# Reading an Antibody Interface on Ribosomal Protein uL22

A surface that mixes acidic side chains with exposed hydrophobic ones poses a chemical problem: a binder must cover the greasy groups without stripping water from charges it cannot pair. The site considered here, on the bacterial large ribosomal subunit protein uL22, was such a surface, formed by helices and neighboring loops.

Target: MEAKAVAKHLRITSRKARLVTDLIKGKDVNTAVAILKNTPKKAAKMVEKVLNSAVANAENNHDMFIDDLIVKEAFVNEGPTMKRWKPRAQGQASPIKKRTSHITVVLSDQKEG

Starting antibody Fv: VH: QVQLVQSGAEVKKPGESVKVSCKASGYTFTFLNIHWVRQAPGQGLEWMGWIDDLTDKTQYNEKFKGRVTITADKSTSTAYMELSSLRSEDTAVYYCARRHQHNAYWGQGTTVTVSS VL: DIQMTQSPSSLSASVGDRVTITCKASQNIYNYLAWYQQKPGKAPKLLISSASYLQSGVPSRFSGSGSGTDFTLTISSLQPEDFATYFCQQYYRIPLTFGQGTKVEIK

Residues are numbered sequentially along each chain, not by an antibody convention. All structures and outcomes came from a prediction model and may not reflect real binding. Each design was built on, and compared with, the best so far, called the working design.

## 1. Mutations across both chains

The first design combined heavy-chain Thr30Gln, Asp52Glu and Arg99Gly with light-chain Tyr32Leu. Originally, Thr30 hydrogen-bonded to target Asn30, Asp52 lay near the like-charged target Glu59, Arg99 paired with target Asp68, and Tyr32 bonded to target Met1 and Asp109.

It ranked far worse, with no reliable binding pose. Removing a salt bridge and a bonding aromatic ring while retaining the acid was plausibly too costly.

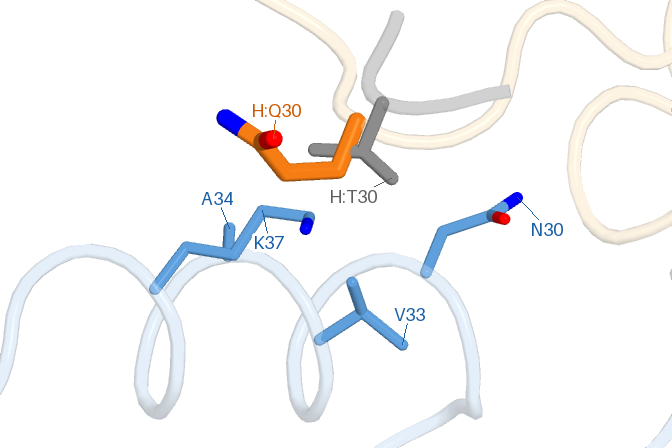
Heavy-chain Thr30Gln near target Asn30, Val33, Ala34 and Lys37, with the old side chain gray, the new one orange and target residues blue. Only one of the repeated predictions is pictured each time, with dashes for its possible hydrogen bonds; the text counts only contacts that most of the models share.

## 2. An isomer in CDR-H2

Heavy-chain Leu54Ile altered a residue resting on target Asn52, Val55 and Ile66.

This was predicted to diminish binding greatly. Isoleucine no longer reached target Val55, and heavy-chain Thr30 lost its hydrogen bond. Because isoleucine branches closer to the backbone, shape probably mattered here as well as hydrophobicity.

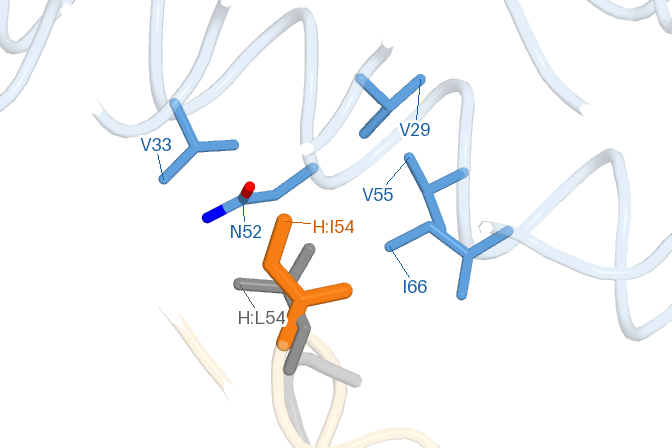
Heavy-chain Leu54Ile near target Asn52, Val55 and Ile66.

## 3. Hydrophobic heavy-chain substitutions

Heavy-chain Phe29Leu, Asp52Ile, Leu54Phe and Arg99Tyr came together. Phe29 had only grazed target Asn30, Asp52 and Leu54 shared target Ile66, and Arg99 engaged target Asp68.

The predicted effect was strongly negative, and the complex could not be placed confidently. Crowding at heavy-chain position 54 or the missing salt bridge could have contributed.

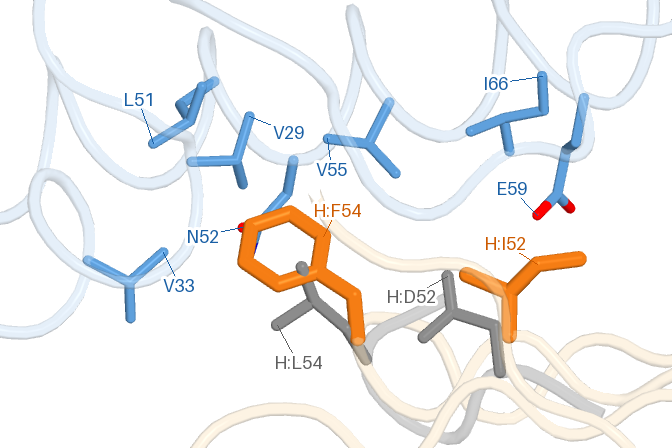
Heavy-chain Leu54Phe and Asp52Ile near target Val55, Glu59 and Ile66.

## 4. CDR-H1 and CDR-H2 together

The mutations were heavy-chain Phe31Tyr, Leu32Ser, Asn33Gly and Asp52Ser. Phe31 lay against target Val29, Asn30 and Ile66, Leu32 had no stable contact, Asn33 bonded to target Asp67, and Asp52 faced target Glu59.

The combination was predicted to improve binding and became the working design. Tyr31 settled on target Asn30, Val33 and Lys37, Ser32 brushed the surface, and Gly33 bonded to target Asp67 through its backbone. Ser52 hydrogen-bonded to target Glu59. Trading repulsion for a hydrogen bond was an attractive explanation, but no mutation was isolated.

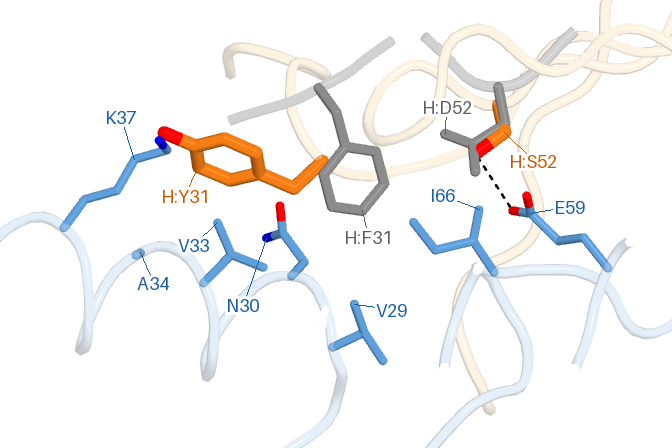
Heavy-chain Phe31Tyr and Asp52Ser near target Asn30, Val33, Lys37 and Glu59.

## 5. A larger ring in CDR-H1

Heavy-chain Tyr27Trp enlarged a residue with no consistent target contact.

The design ranked worse. Tryptophan found no partner either, while heavy-chain Tyr31 moved from target Lys37 toward Val29 and Leu51. The extra bulk may have reshaped the loop.

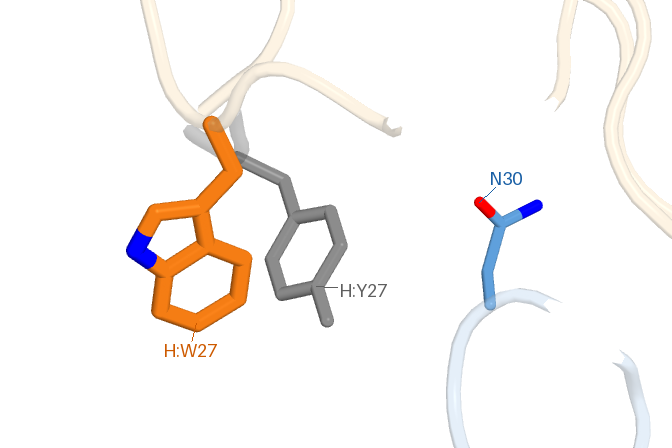
Heavy-chain Tyr27Trp near target Asn30.

## 6. Proline and new charges

Heavy-chain Gly33Pro and Gln101Asp accompanied light-chain Asn31Tyr and Tyr92Arg. Gly33 bonded to target Asp67, Gln101 skirted target Asp28 and Asp67, Asn31 bonded to target Gln110, and Tyr92 covered target Met1.

These were predicted to impair binding severely, leaving no dependable pose. Proline lacks a backbone NH to donate, and the new aspartate would approach target acids, so either might have hurt.

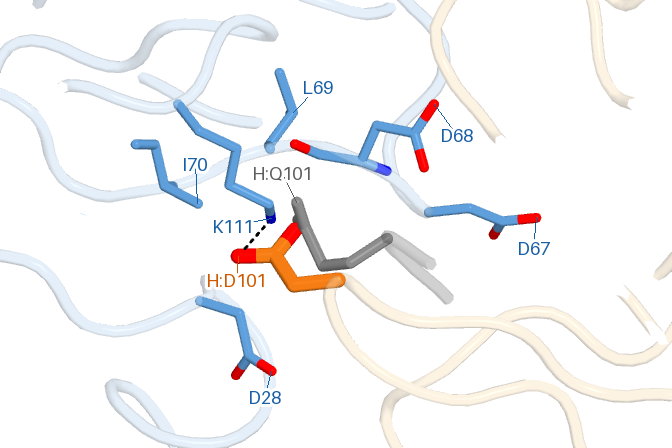
Heavy-chain Gln101Asp near target Asp28, Asp67 and Asp68.

## 7. Charges in CDR-H1 and CDR-L1

Heavy-chain Ser32Leu, Gly33Asp and His102Tyr joined light-chain Tyr32Lys. Ser32 and Gly33 sat by target Asp67, His102 touched target Lys111, and Tyr32 engaged target Met1, Asp109 and Gln110.

The result ranked much worse. Light-chain Lys32 formed a salt bridge with target Asp109 but abandoned Met1 and Gln110. Heavy-chain Leu32 and Tyr102 made no lasting contacts, and Asp33 lay near target Asp67. Repulsion and lost packing probably outweighed the new ion pair.

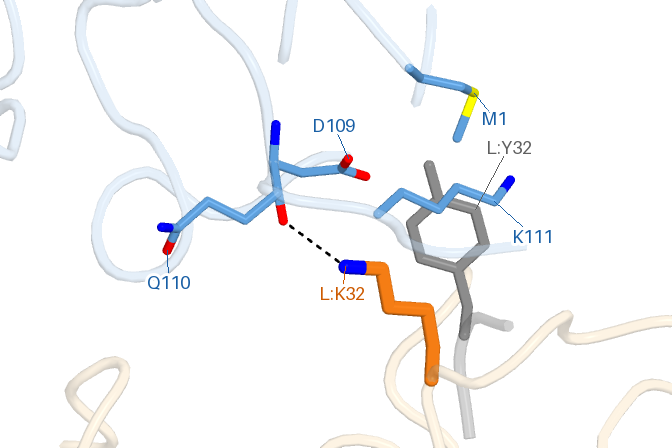
Light-chain Tyr32Lys near target Met1, Asp109 and Gln110.

## 8. Tyrosines and a leucine

This design carried heavy-chain Tyr31His and Leu54Ile with light-chain Tyr32Phe and Tyr92Arg. The heavy-chain residues both touched target Val33, and the light-chain tyrosines both touched target Met1.

Predicted binding diminished sharply, and no trustworthy pose emerged. Leu54Ile had been damaging alone, so the other mutations could not be judged.

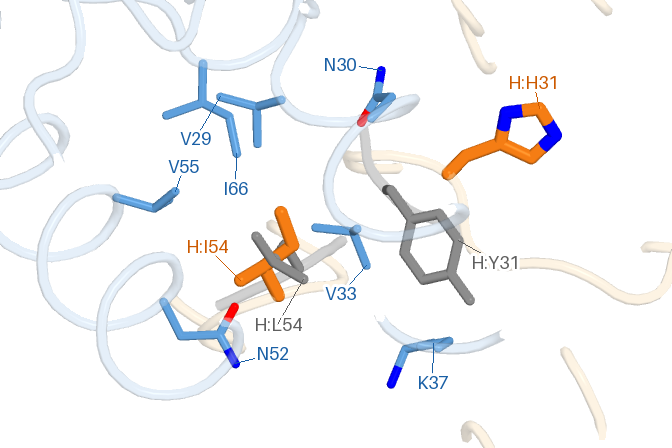
Heavy-chain Leu54Ile and Tyr31His near target Asn30, Val33, Val55 and Ile66.

## 9. Mutations in four loops

Heavy-chain Gly33Val and Arg99His were combined with light-chain Tyr32Leu and Leu96Glu. The original residues contacted target Asp67, Asp68, Asp109 and Phe65, respectively.

The predicted effect was heavily negative, and the pose was uncertain. Among several possible causes, glutamate would bring charge against a hydrophobic ring, and histidine, usually neutral, would replace arginine poorly.

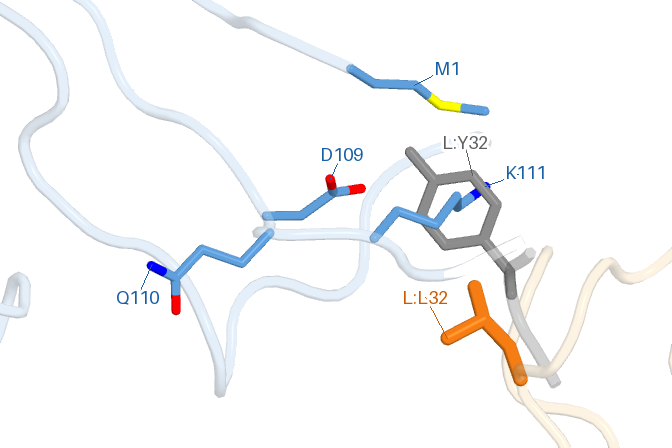
Light-chain Tyr32Leu near target Met1, Asp109 and Gln110.

## 10. The CDR-H2 tryptophan

Heavy-chain Trp50Asp replaced a ring spanning target Glu59, Phe65 and Ile66.

The design ranked far worse. Aspartate scarcely reached target Phe65, and heavy-chain Leu54 lost target Ile66. A small acid presumably left this hydrophobic patch poorly covered while adding charge to an acidic neighborhood.

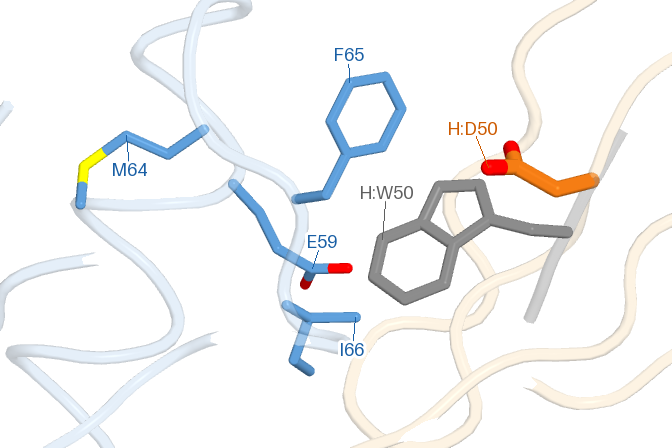
Heavy-chain Trp50Asp near target Glu59, Phe65 and Ile66.

## 11. The CDR-H1 serine

Heavy-chain Ser32Tyr enlarged a residue in light contact with target Ile66 and Asp67.

It was predicted to impair binding greatly. The new ring packed against target Asn30, while heavy-chain Tyr31 lost that residue and target Lys37. The added ring apparently displaced its neighbor, showing that a new contact can cost existing ones.

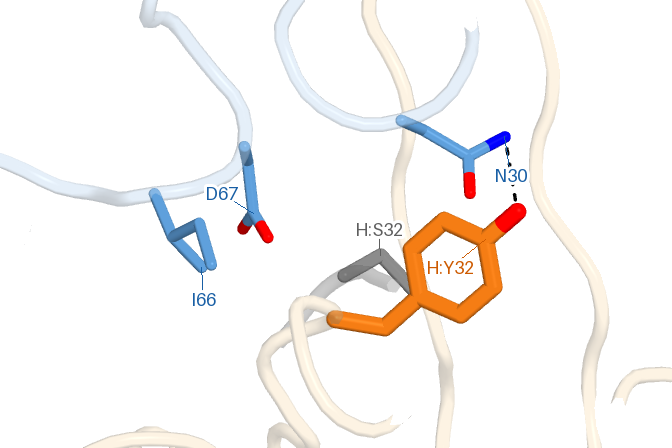
Heavy-chain Ser32Tyr near target Asn30, Ile66 and Asp67.

## 12. Basic side chains and a phenylalanine

Heavy-chain Tyr31Phe and His102Arg came with light-chain Tyr32Lys and Ile94Arg. Beforehand, Tyr31 lay on target Asn30, Val33 and Lys37, His102 on target Lys111, Tyr32 on target Met1 and Asp109, and Ile94 on target Asp63 and Phe65.

This ranked much worse. Heavy-chain Phe31 shifted toward target Leu51 and Val55, and light-chain Arg94 bonded to the target backbone. Heavy-chain Arg102 faced the like-charged target Lys111, and light-chain Lys32 lost target Met1, both plausible penalties.

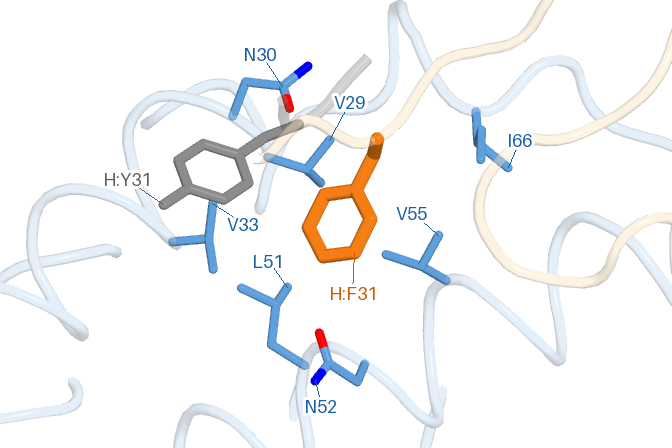
Heavy-chain Tyr31Phe near target Asn30, Val33, Leu51 and Val55.

## 13. CDR-H2, CDR-H3 and CDR-L3

Heavy-chain Asp53Leu, Thr58Ile and His102Tyr were paired with light-chain Ile94Thr. Asp53 and Thr58 had no persistent contacts, His102 touched target Lys111, and Ile94 met target Asp63 and Phe65.

The set was predicted to boost binding and became the working design. Heavy-chain Tyr102 added a hydrogen bond to target Lys111, light-chain Thr94 retained target Phe65, and heavy-chain Leu53 and Ile58 stayed off the target. The new bond or the removal of an acid may have helped, though neither was tested alone.

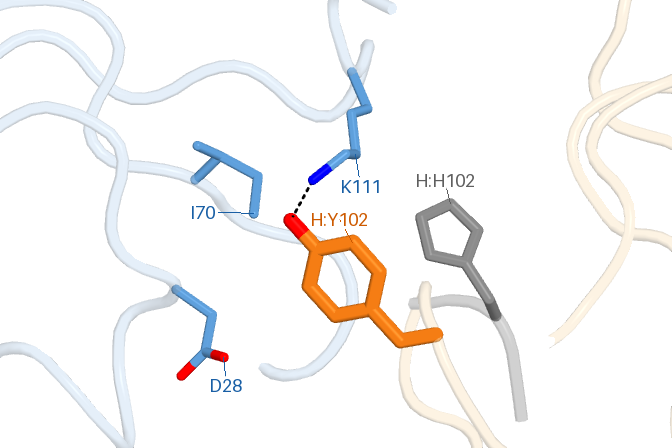
Heavy-chain His102Tyr near target Asp28, Ile70 and Lys111.

## 14. A single hydroxyl

Heavy-chain Tyr31Phe was tried alone. The tyrosine by now packed on target Val33 and hydrogen-bonded to target Glu48 and Asn52.

Predicted binding was essentially unchanged, and tyrosine stayed. Phenylalanine lay along target Asn30, Val33, Ala34 and Lys37. The hydroxyl therefore seemed dispensable, suggesting that design 12 had suffered from its other mutations.

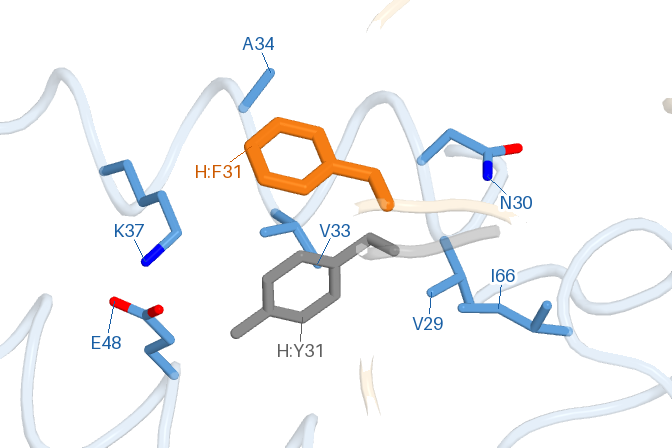
Heavy-chain Tyr31Phe near target Asn30, Val33, Ala34 and Lys37.

## 15. Flexible side chains and a histidine

Heavy-chain Tyr31Met, Gly33Gln and Arg99Lys accompanied light-chain Tyr32His. The old residues contacted target Val33, Asp67, Asp68 and Met1, respectively, among others.

The predicted effect was strongly negative. Heavy-chain Lys99 preserved the salt bridge, and Gln33 exchanged target Asp67 for bonds to target Glu59 and nearby backbone. Heavy-chain Met31 only skimmed the surface, and light-chain His32 kept just its packing on target Asp109. Losing both tyrosines' contacts probably contributed.

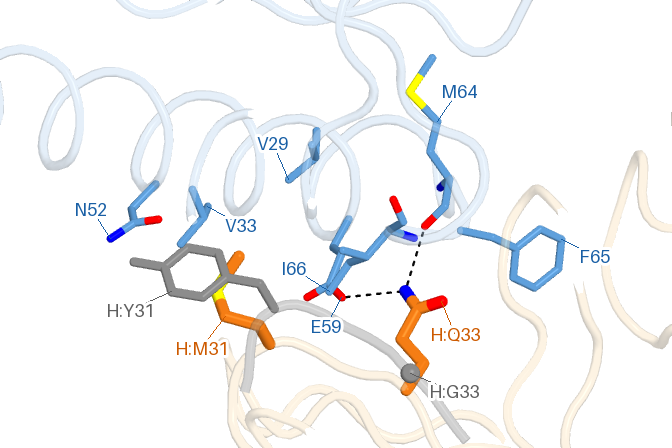
Heavy-chain Tyr31Met and Gly33Gln near target Val33, Glu59, Phe65 and Ile66.

## 16. A smaller residue in CDR-H1

Heavy-chain Tyr27Asn shortened a side chain that just brushed target Asn30.

The design ranked about the same and was not kept. Asparagine made no stable contact. Together with design 5, this suggested a position that tolerated shrinking better than enlargement.

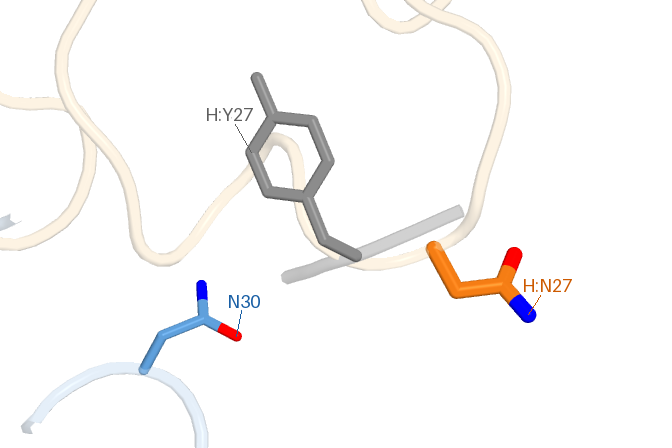
Heavy-chain Tyr27Asn near target Asn30.

## 17. The CDR-H1 threonine

Heavy-chain Thr30Ala trimmed a residue that no longer contacted the target consistently.

This was predicted to improve binding and became the working design. Alanine also stayed clear, while heavy-chain Tyr31 gained packing on target Asn30, Ala34 and Lys37. The loop may have settled more favorably, but design 16 showed similar gains without benefit, so contacts alone did not explain the result.

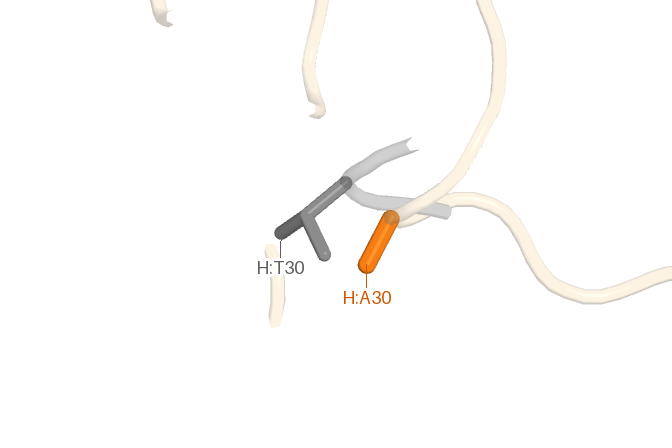
Heavy-chain Thr30Ala, with no target residue close enough to draw.

## 18. Across the heavy-chain loops

The mutations were heavy-chain Ser32Val, Leu54His, Thr55Ser and His100Gln. Ser32 grazed target Asp67, Leu54 and Thr55 shared target Val55, and His100 bonded to target Asn30.

The design ranked far worse. Val32 remained marginal, and His54 lost target Val33. Ser55 kept a hydrogen bond to target Glu59 but shed its packing, while Gln100 disengaged. Poorer hydrophobic coverage was one likely cause.

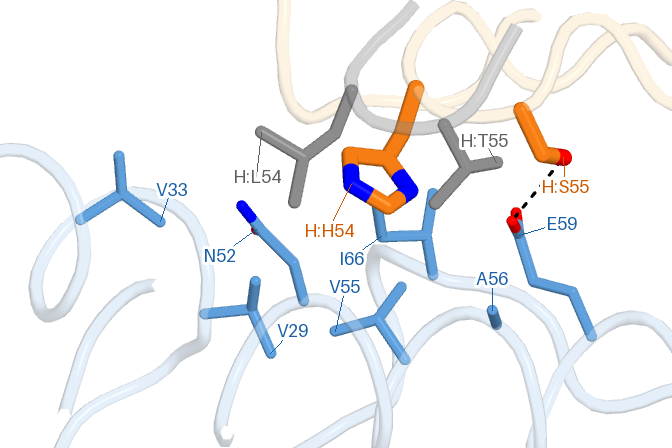
Heavy-chain Leu54His and Thr55Ser near target Val33, Val55, Ala56 and Glu59.

## What the predictions favored

Design 17 was the best overall, ranking far better than the start, with a confidently modelled interface. It carried heavy-chain Thr30Ala, Phe31Tyr, Leu32Ser, Asn33Gly, Asp52Ser, Asp53Leu, Thr58Ile and His102Tyr, plus light-chain Ile94Thr.

Final sequence: VH: QVQLVQSGAEVKKPGESVKVSCKASGYTFAYSGIHWVRQAPGQGLEWMGWISLLTDKIQYNEKFKGRVTITADKSTSTAYMELSSLRSEDTAVYYCARRHQYNAYWGQGTTVTVSS VL: DIQMTQSPSSLSASVGDRVTITCKASQNIYNYLAWYQQKPGKAPKLLISSASYLQSGVPSRFSGSGSGTDFTLTISSLQPEDFATYFCQQYYRTPLTFGQGTKVEIK

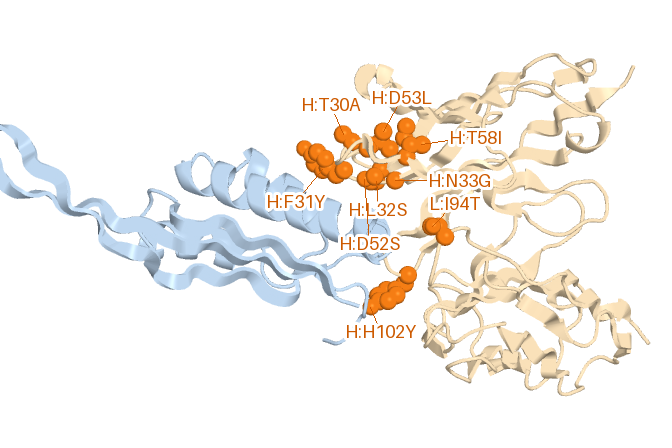
The final complex, with the target pale blue, the binder pale orange and side chains differing from the start as orange spheres.

The predictions favored close hydrophobic coverage: heavy-chain Trp50 over target Phe65 and Ile66, Leu54 against target Val33, Val55 and Ile66, and tyrosine or phenylalanine at heavy-chain position 31 along the target's Asn30 helix. Small residues suited heavy-chain positions 30, 32 and 33.

Target acids were best met by hydrogen-bond donors or positive charges: heavy-chain Ser52 and Thr55 at target Glu59, the Gly33 backbone and Arg98 at target Asp67, and Arg99 at target Asp68. Light-chain Tyr32 linked target Met1, Asp109 and Gln110. Every design replacing it ranked far worse, though always alongside other mutations.

The clearest things to avoid, each tested alone, were heavy-chain Leu54Ile, Trp50Asp, Ser32Tyr and Tyr27Trp. Less directly, the predictions also argued against placing like charges beside target Glu59, Asp67 or Lys111.